Scientist: The target is a cytochrome c domain-containing protein from an Opitutae bacterium: MSADEDAPTYENLCAACHGADGRGRTPQGRKMKAGDLRESRLTDEQIARQIRHGSPAKTGSSAMPAVGRDLTDTEVEALVRVVKAFRPPAPPPK

The starting nanobody is: DVQLQESGGGLVQAGGSLRLSCAASGSTSRIVAMGWWRQAPGKEREFVARIILSTVTDLADSVKGRFTISIDSAENTLALQMNRLKPEDTAVYYCFALDNRLYWGQGTQVTVSS

Predicted complex (target, then binder):
């Protein structure tokens, strides 16, 4: 089960700062001023870029480390899906 | 593609309980969230509940304390336990699942009589 301890999952890579609920209200998230993923409007490509390369602190956002620098494209895409899942739910089509 | 099949709807008296189920089949390994919306006749669709990563739940204020959402990971089946039902809960309940796309079931009717 060693892969589970080091698996490239939201829990292992993101939740310490963003929280299990995506709100960024963990002690580390508050210290680093992690964004609330429920409010994010980033595109898939922007999320993937931040996972791989991080982002500096800038207008309207906190700095984020490159938590996924060495991940495969498939692993990054899986994290993008989880990150977007925290956003408000959409109604069914008419 | 993901296919969703709801079950468990029906007629129940006010104050009663129902348990809805939603079985997901197909390419389900990428699903990150599942949940329920409902639509009463003549009304707009209303969010009911969702579960994210099988752990984080989000319920509409109108159902908090009465409804519980859970997922059986062994069966890949979403459940909505609906207690202390009111006539206002009468609606068609739609299951959804999310990977990069939203998938919807065909709906199951819940009717709460007074």
């Amino acid at each position: 089960m060693s892969a589970d301890e080091d698996a490239p999952t939201y829990e292992n890579l993101c939740a310490a700062c963003h929280g299990a609920d995506g709100r960024g209200r963990t002690p580390q998230g508050r210290k680093m001023k992690a964004g609330d993923l429920r409010e994010s409007r980033l595109t898939d490509e922007q999320i993937a870029r931040q996972i791989r390369h991080g982002s500096p602190a800038k207008t309207g956002s906190s700095a984020m480390p490159a938590v996924g620098r060495d991940l495969t494209d498939t692993e990054v895409e899986a994290l993008v899906r989880v990150v977007k899942a925290f956003r408000p739910p959409a109604p069914p089509p008419k | 593609d993901v296919q969703l099949q709801e079950s468990g709807g029906g007629l129940v008296q006010a104050g009663g309980s129902l348990r809805l189920s939603c079985a997901a089949s197909g390419s389900t390994s990428r699903i990150v969230a599942m949940g329920w919306w409902r639509q009463a006749p003549g009304k707009e669709r209303e969010f009911v509940a969702r579960i994210i990563l099988s752990t984080v739940t989000d319920l509409a204020d109108s159902v908090k304390g009465r409804f519980t959402i859970s997922i059986d990971s062994a069966e890949n089946t979403l459940a909505l336990q609906m207690n202390r039902l009111k006539p206002e809960d009468t609606a068609v309940y739609y299951c959804f699942a999310l990977d990069n796309r939203l998938y919807w079931g065909q709906g199951t009717q819940v009717t709460v009589s007074s």

Where do they meet?

Colleague: The nanobody's CDR loops cover the target helix around Arg81 to Phe86, while its framework cradles the target's proline-rich tail, Pro89 to Pro93. Numbering is sequential along each chain, with no antibody scheme. All structures and binding outcomes here are computational estimates, and none has been measured.

Scientist: What happens with Ala33Ser in the binder's CDR1, plus Ile52Phe and Val56Phe in CDR2?

Colleague: Predicted affinity falls sharply. Ala33 grazes target Ala85, Ile52 packs against target Ala85 and Phe86, and Val56 against target Ala20 and Asp21. The new rings may crowd these spots, but the variant has no reliable pose to check.

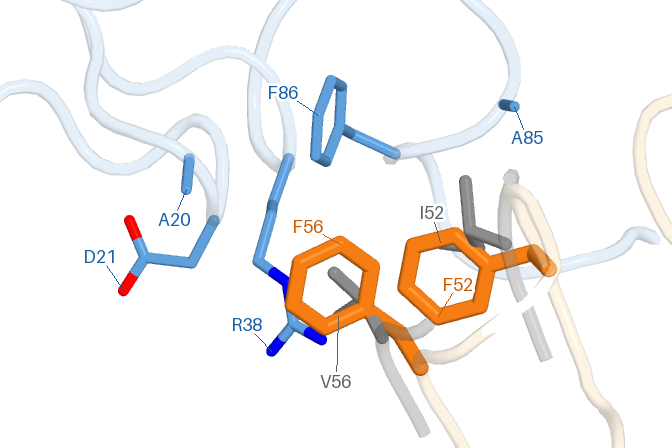
Ile52Phe and Val56Phe near target Ala20, Asp21, Ala85 and Phe86, with old side chains gray, new ones orange and target residues blue. Only one of the repeated predictions is pictured each time, with dashes for its possible hydrogen bonds; a bond that most other predictions lack is treated as absent in the text.

Scientist: And Val32Trp with Ile52Arg?

Colleague: Again, a large fall in predicted affinity, with no trustworthy pose. Val32, in CDR1, rests on target Arg81, Val82 and Ala85. Bulk there, or charge replacing hydrophobic Ile52, could be responsible.

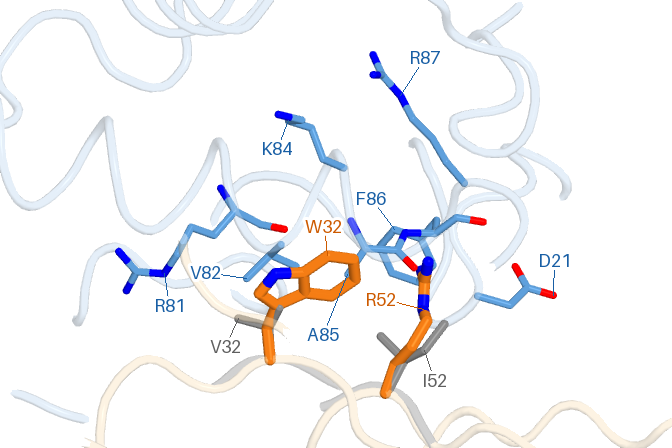
Val32Trp and Ile52Arg, laid onto the earlier pose, near target Arg81, Val82, Ala85 and Phe86.

Scientist: What about Leu98Phe, Asp99His and Asn100Ile in CDR3?

Colleague: Predicted affinity drops steeply. Originally Leu98 contacts target Ala85, Asp99 brushes target Arg81, and Asn100 hydrogen-bonds to target Glu77, which isoleucine's side chain cannot do. No dependable pose emerges, and blame can't be divided.

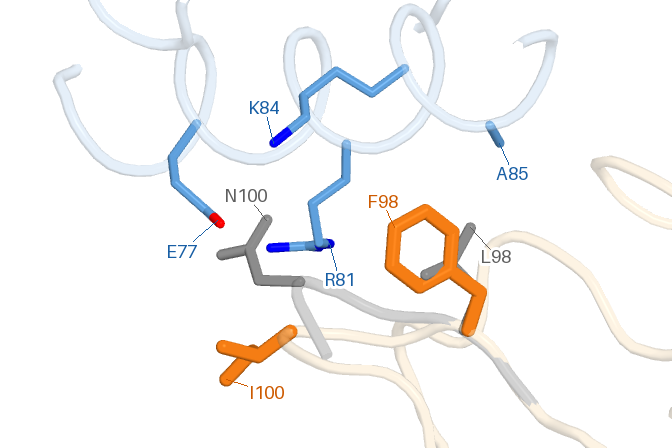
Leu98Phe and Asn100Ile, laid onto the earlier pose, near target Glu77, Arg81, Lys84 and Ala85.

Scientist: Val32Gln alone?

Colleague: That is enough for predicted affinity to fall heavily, leaving the pose uncertain. Since the tryptophan variant also fares badly, I infer that this spot against the target helix prefers something compact and nonpolar.

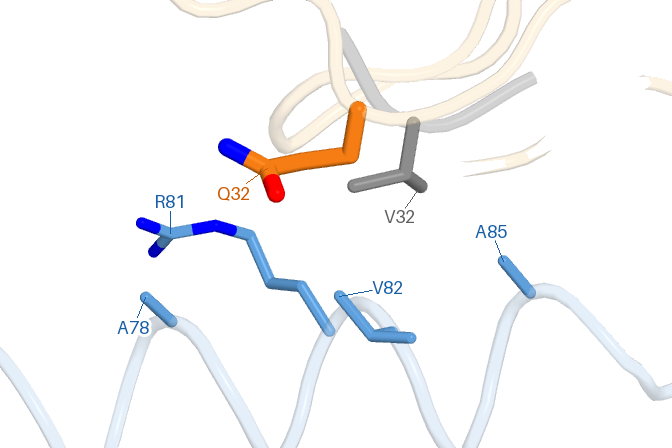
Val32Gln beside target Arg81, Val82 and Ala85.

Scientist: How about Ala33Val, Leu53Val and Asp99Glu?

Colleague: Predicted affinity falls a long way. Shortening CDR2's Leu53 might sacrifice packing on target Tyr10 and Val82, while the other replacements enlarge lightly touching residues. Without a credible pose, the cause stays open.

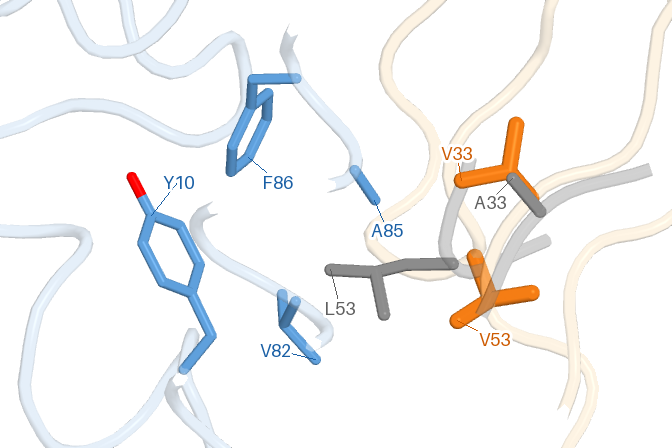
Leu53Val and Ala33Val near target Tyr10, Val82 and Ala85.

Scientist: And Leu102Asn, in CDR3?

Colleague: Predicted affinity rises, and this variant replaces the starting design as the template, our best so far. The contacts don't explain why: either residue only skims target Ala90, and binder Asn100 loses its hydrogen bond to target Glu77.

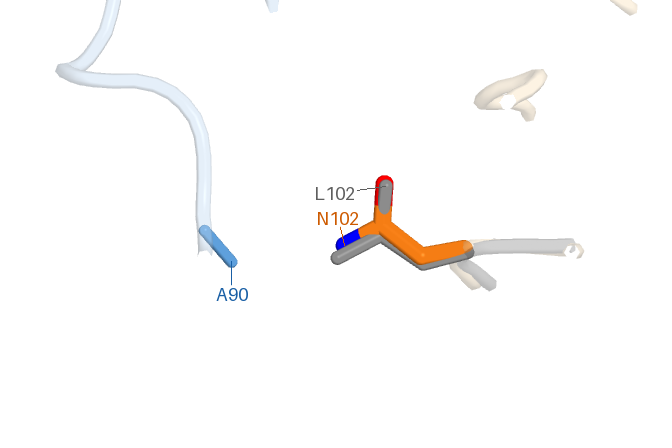
Leu102Asn beside target Ala90.

Scientist: From that template, Leu53Glu with Asn102Gln?

Colleague: Predicted affinity falls, so Leu53 and Asn102 stay. Glu53 hydrogen-bonds to the backbone of target Tyr10 and Glu11, and Gln102 to that of target Ala90, but framework Trp37 loses its own bond to that alanine. The new bonds may not repay the cost of partly burying polar groups.

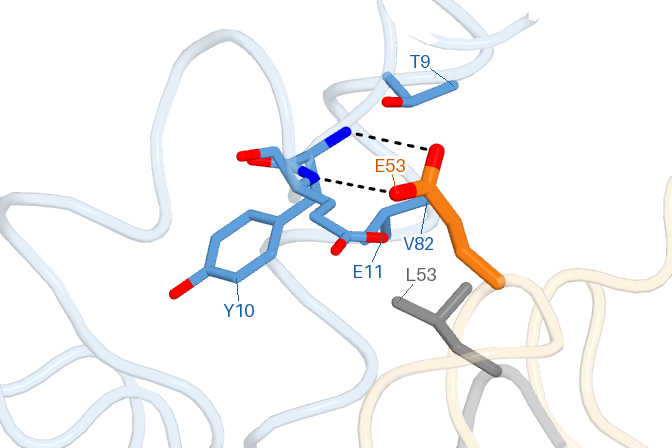
Leu53Glu among target Thr9, Tyr10, Glu11 and Val82.

Scientist: What do Thr57Leu in CDR2 and Leu98Phe do?

Colleague: They raise predicted affinity, and both enter the template. Phe98 covers target Lys84 as well as Ala85, plausibly because a broad ring suits lysine's hydrocarbon stem. Binder Arg45, Tyr94 and Phe96 gain packing on the tail prolines. Position 57 makes no lasting contact either way, though the replacements' contributions aren't separated.

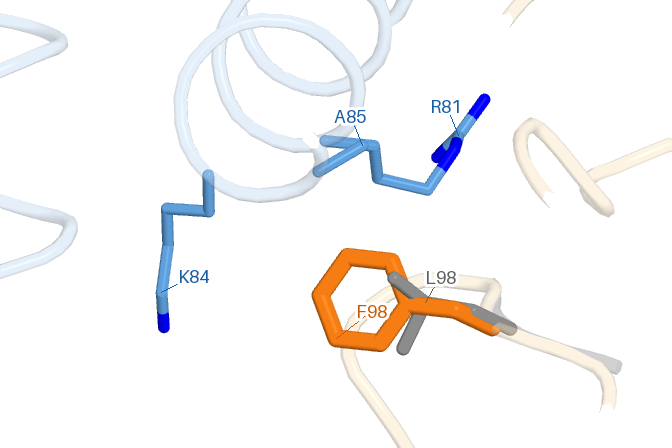
Leu98Phe near target Arg81, Lys84 and Ala85.

Scientist: Now Arg50Phe, Val56Leu and Asp58Trp, all in CDR2?

Colleague: Predicted affinity plunges. Arg50 hydrogen-bonds to the backbone of target Ala85, Phe86 and Arg87, whereas Phe50 merely leans on target Phe86. Leu56 reaches target Tyr10, Glu11 and Ala20, and Trp58 meets target Asp21, but the pose shifts and binder Trp37 lets go of target Ala90 and Pro91.

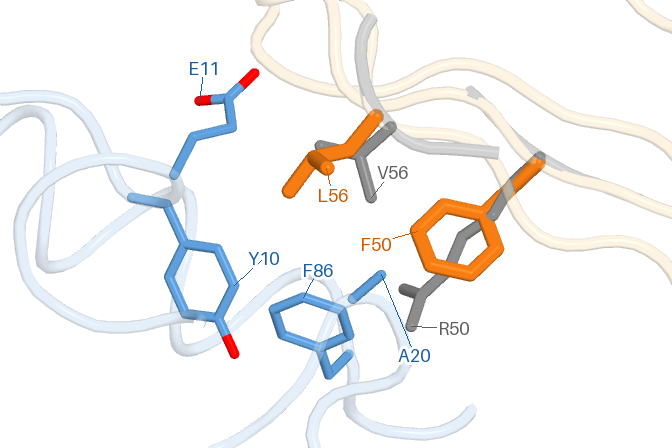
Arg50Phe and Val56Leu, with the old binder laid onto the new pose, near target Tyr10, Glu11, Ala20 and Phe86.

Scientist: Leu53Ile?

Colleague: Predicted affinity holds about steady, and the template keeps leucine. Isoleucine retains contact with target Val82 but not Tyr10, suggesting that the tyrosine contact is dispensable.

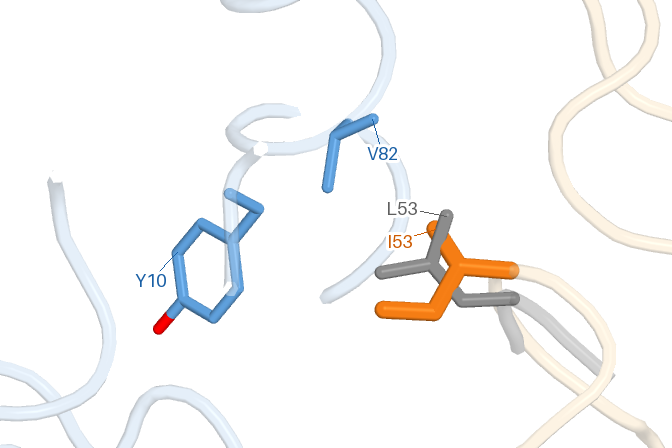
Leu53Ile beside target Tyr10 and Val82.

Scientist: What about Phe98Ser?

Colleague: There is a large fall in predicted affinity. Serine makes no stable contact, so the packing on target Lys84 and Ala85 disappears. This lone replacement supports a need for a large hydrophobic side chain here.

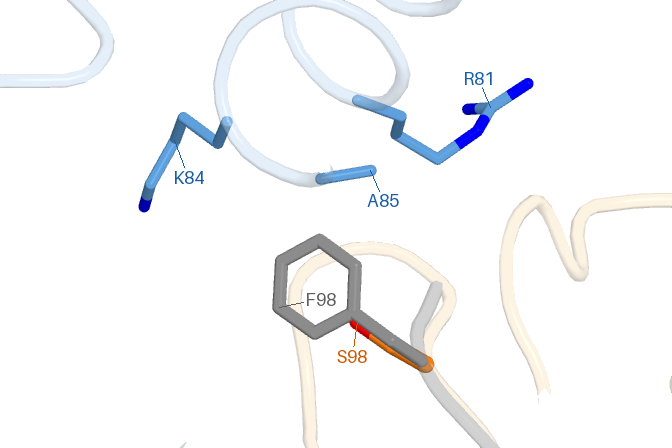
Phe98Ser near target Arg81, Lys84 and Ala85.

Scientist: And Arg30Val in CDR1 with Arg50Tyr?

Colleague: Predicted affinity falls severely. Arg30 packs on target Arg81 and makes a backbone hydrogen bond with it despite their like charges, while valine stays clear. Tyr50 keeps the bond to target Ala85 but loses those to Phe86 and Arg87. Either loss could matter.

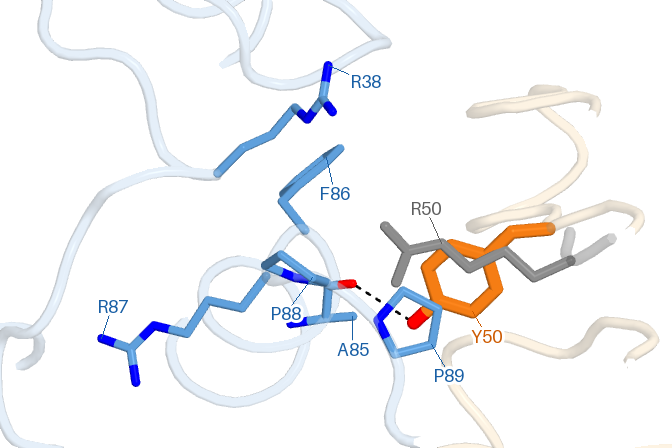
Arg50Tyr beside target Ala85 through Pro89.

Scientist: Arg50Leu by itself?

Colleague: Down goes predicted affinity, by a wide margin. Leucine hardly reaches target Ala85, the pose moves, and binder Trp37 again releases target Ala90 and Pro91. Arginine probably anchors the binder by donating hydrogen bonds to backbone carbonyls at the helix's end, a job that phenylalanine and leucine cannot do and tyrosine only partly does.

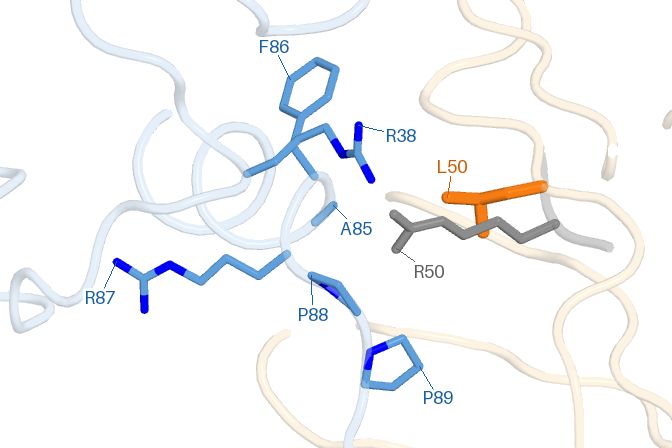
Arg50Leu beside target Ala85 through Pro89.

Scientist: How do Ile52Leu, Ser54Gly and Thr55Arg fare in CDR2?

Colleague: Predicted affinity rises, making this the template. Leu52 preserves the packing on target Ala85 and Phe86, and positions 54 and 55 remain without steady contacts. Binder Leu57 now lies against target Asp21 and Phe86, and framework Trp104 bonds to target Ala90's backbone, although binder Arg50 loses its bond to target Phe86. The loop may settle better, but no single replacement can take credit.

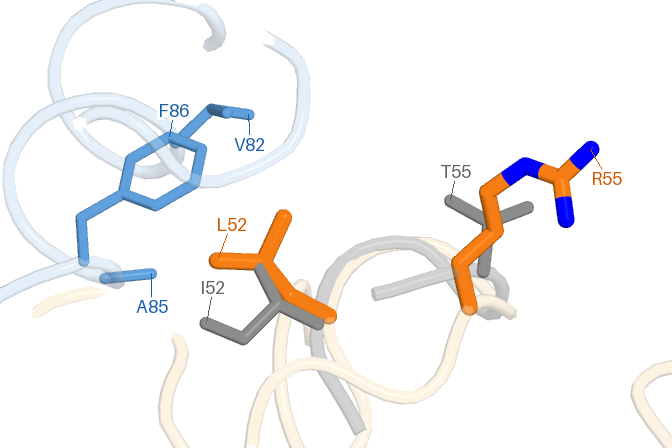
Ile52Leu and Thr55Arg, with target Val82, Ala85 and Phe86.

Scientist: Asp99Asn?

Colleague: Predicted affinity is essentially unchanged, so Asp99 remains. Both residues only brush target Arg81, and neither the charge nor binder Arg30's lost backbone bond to that arginine seems crucial.

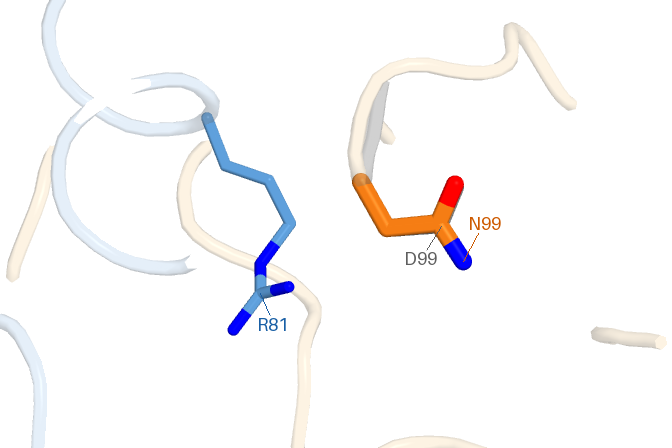
Asp99Asn beside target Arg81.

Scientist: What about Leu57Ala with Asp99Glu?

Colleague: Predicted affinity falls markedly. Alanine no longer reaches target Asp21 and Phe86, a plausible cause. Glu99 still just grazes target Arg81, but binder Arg30's bond and Asn100's packing there vanish, so it may share responsibility.

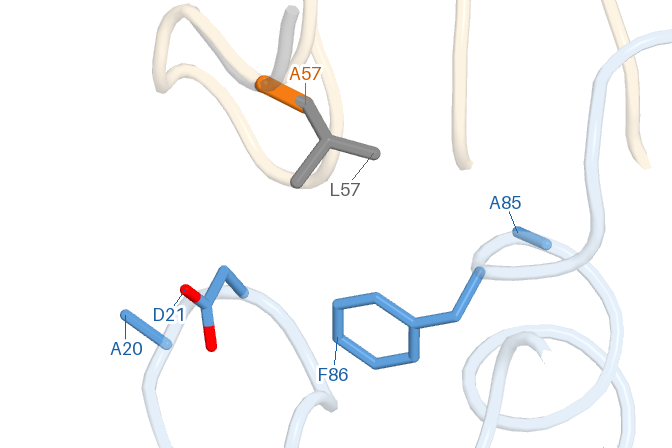
Leu57Ala near target Ala20, Asp21, Ala85 and Phe86.

Scientist: And Ala33Val with Phe98Thr?

Colleague: The pair lowers predicted affinity and isn't kept. Val33 packs more fully on target Ala85, but Thr98 leaves the helix, and binder Asn100 loses hydrogen bonds to target Asp44 and Lys84. As with serine, the missing ring is the likely problem.

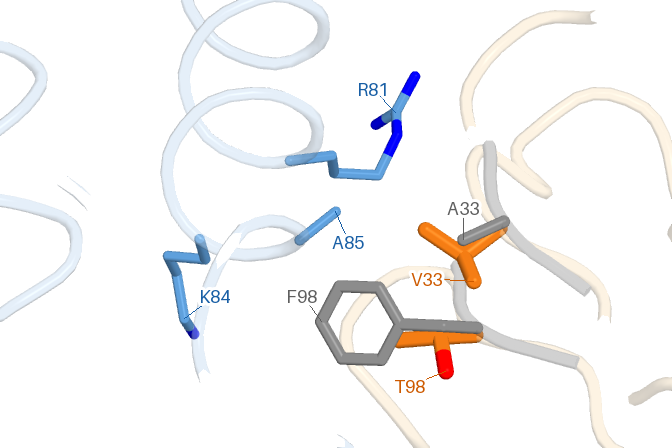
Phe98Thr and Ala33Val near target Arg81, Lys84 and Ala85.

Scientist: Which design is best overall?

Colleague: The template carrying Ile52Leu, Ser54Gly, Thr55Arg, Thr57Leu, Leu98Phe and Leu102Asn. Its predicted affinity is far above the start's, and its interface is confidently modelled.

Its sequence is: DVQLQESGGGLVQAGGSLRLSCAASGSTSRIVAMGWWRQAPGKEREFVARILLGRVLDLADSVKGRFTISIDSAENTLALQMNRLKPEDTAVYYCFAFDNRNYWGQGTQVTVSS

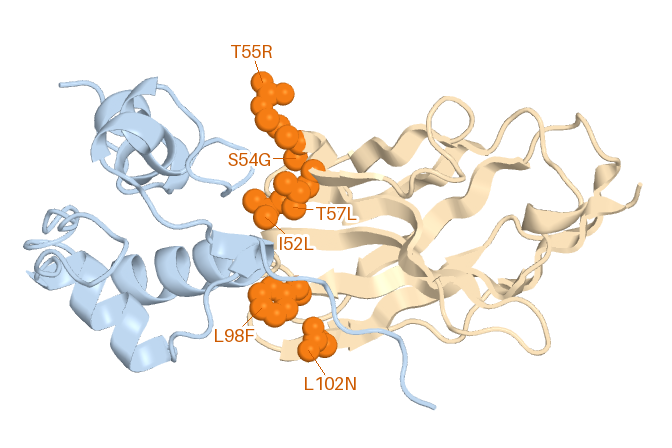
The whole final complex, with the target pale blue, the binder pale orange and side chains differing from the start as orange spheres.

Scientist: So what does this target want from a binder?

Colleague: The predictions favor arginine at binder position 50, bonding to the target backbone where helix meets tail, and a large hydrophobic residue, phenylalanine here, at 98 over target Lys84 and Ala85. They also favor compact valine at 32 and leucine or isoleucine at 53, both against target Val82. Leucines at 52 and 57 cover target Phe86, though their support comes from combined replacements, and asparagine does better than leucine at 102.

Binder Asn100 supplies hydrogen bonds to target Asp44 and Lys84. Framework Trp37, Arg45, Phe47, Tyr94 and Trp104 hold the proline tail with mostly aromatic surfaces, although none is tested by replacement.

The predictions argue against removing the binder's Arg50, putting small polar residues at 98, or adding bulk or polarity at 32. Variants with an aromatic or charged residue at 52 also fare poorly, though other replacements accompany those.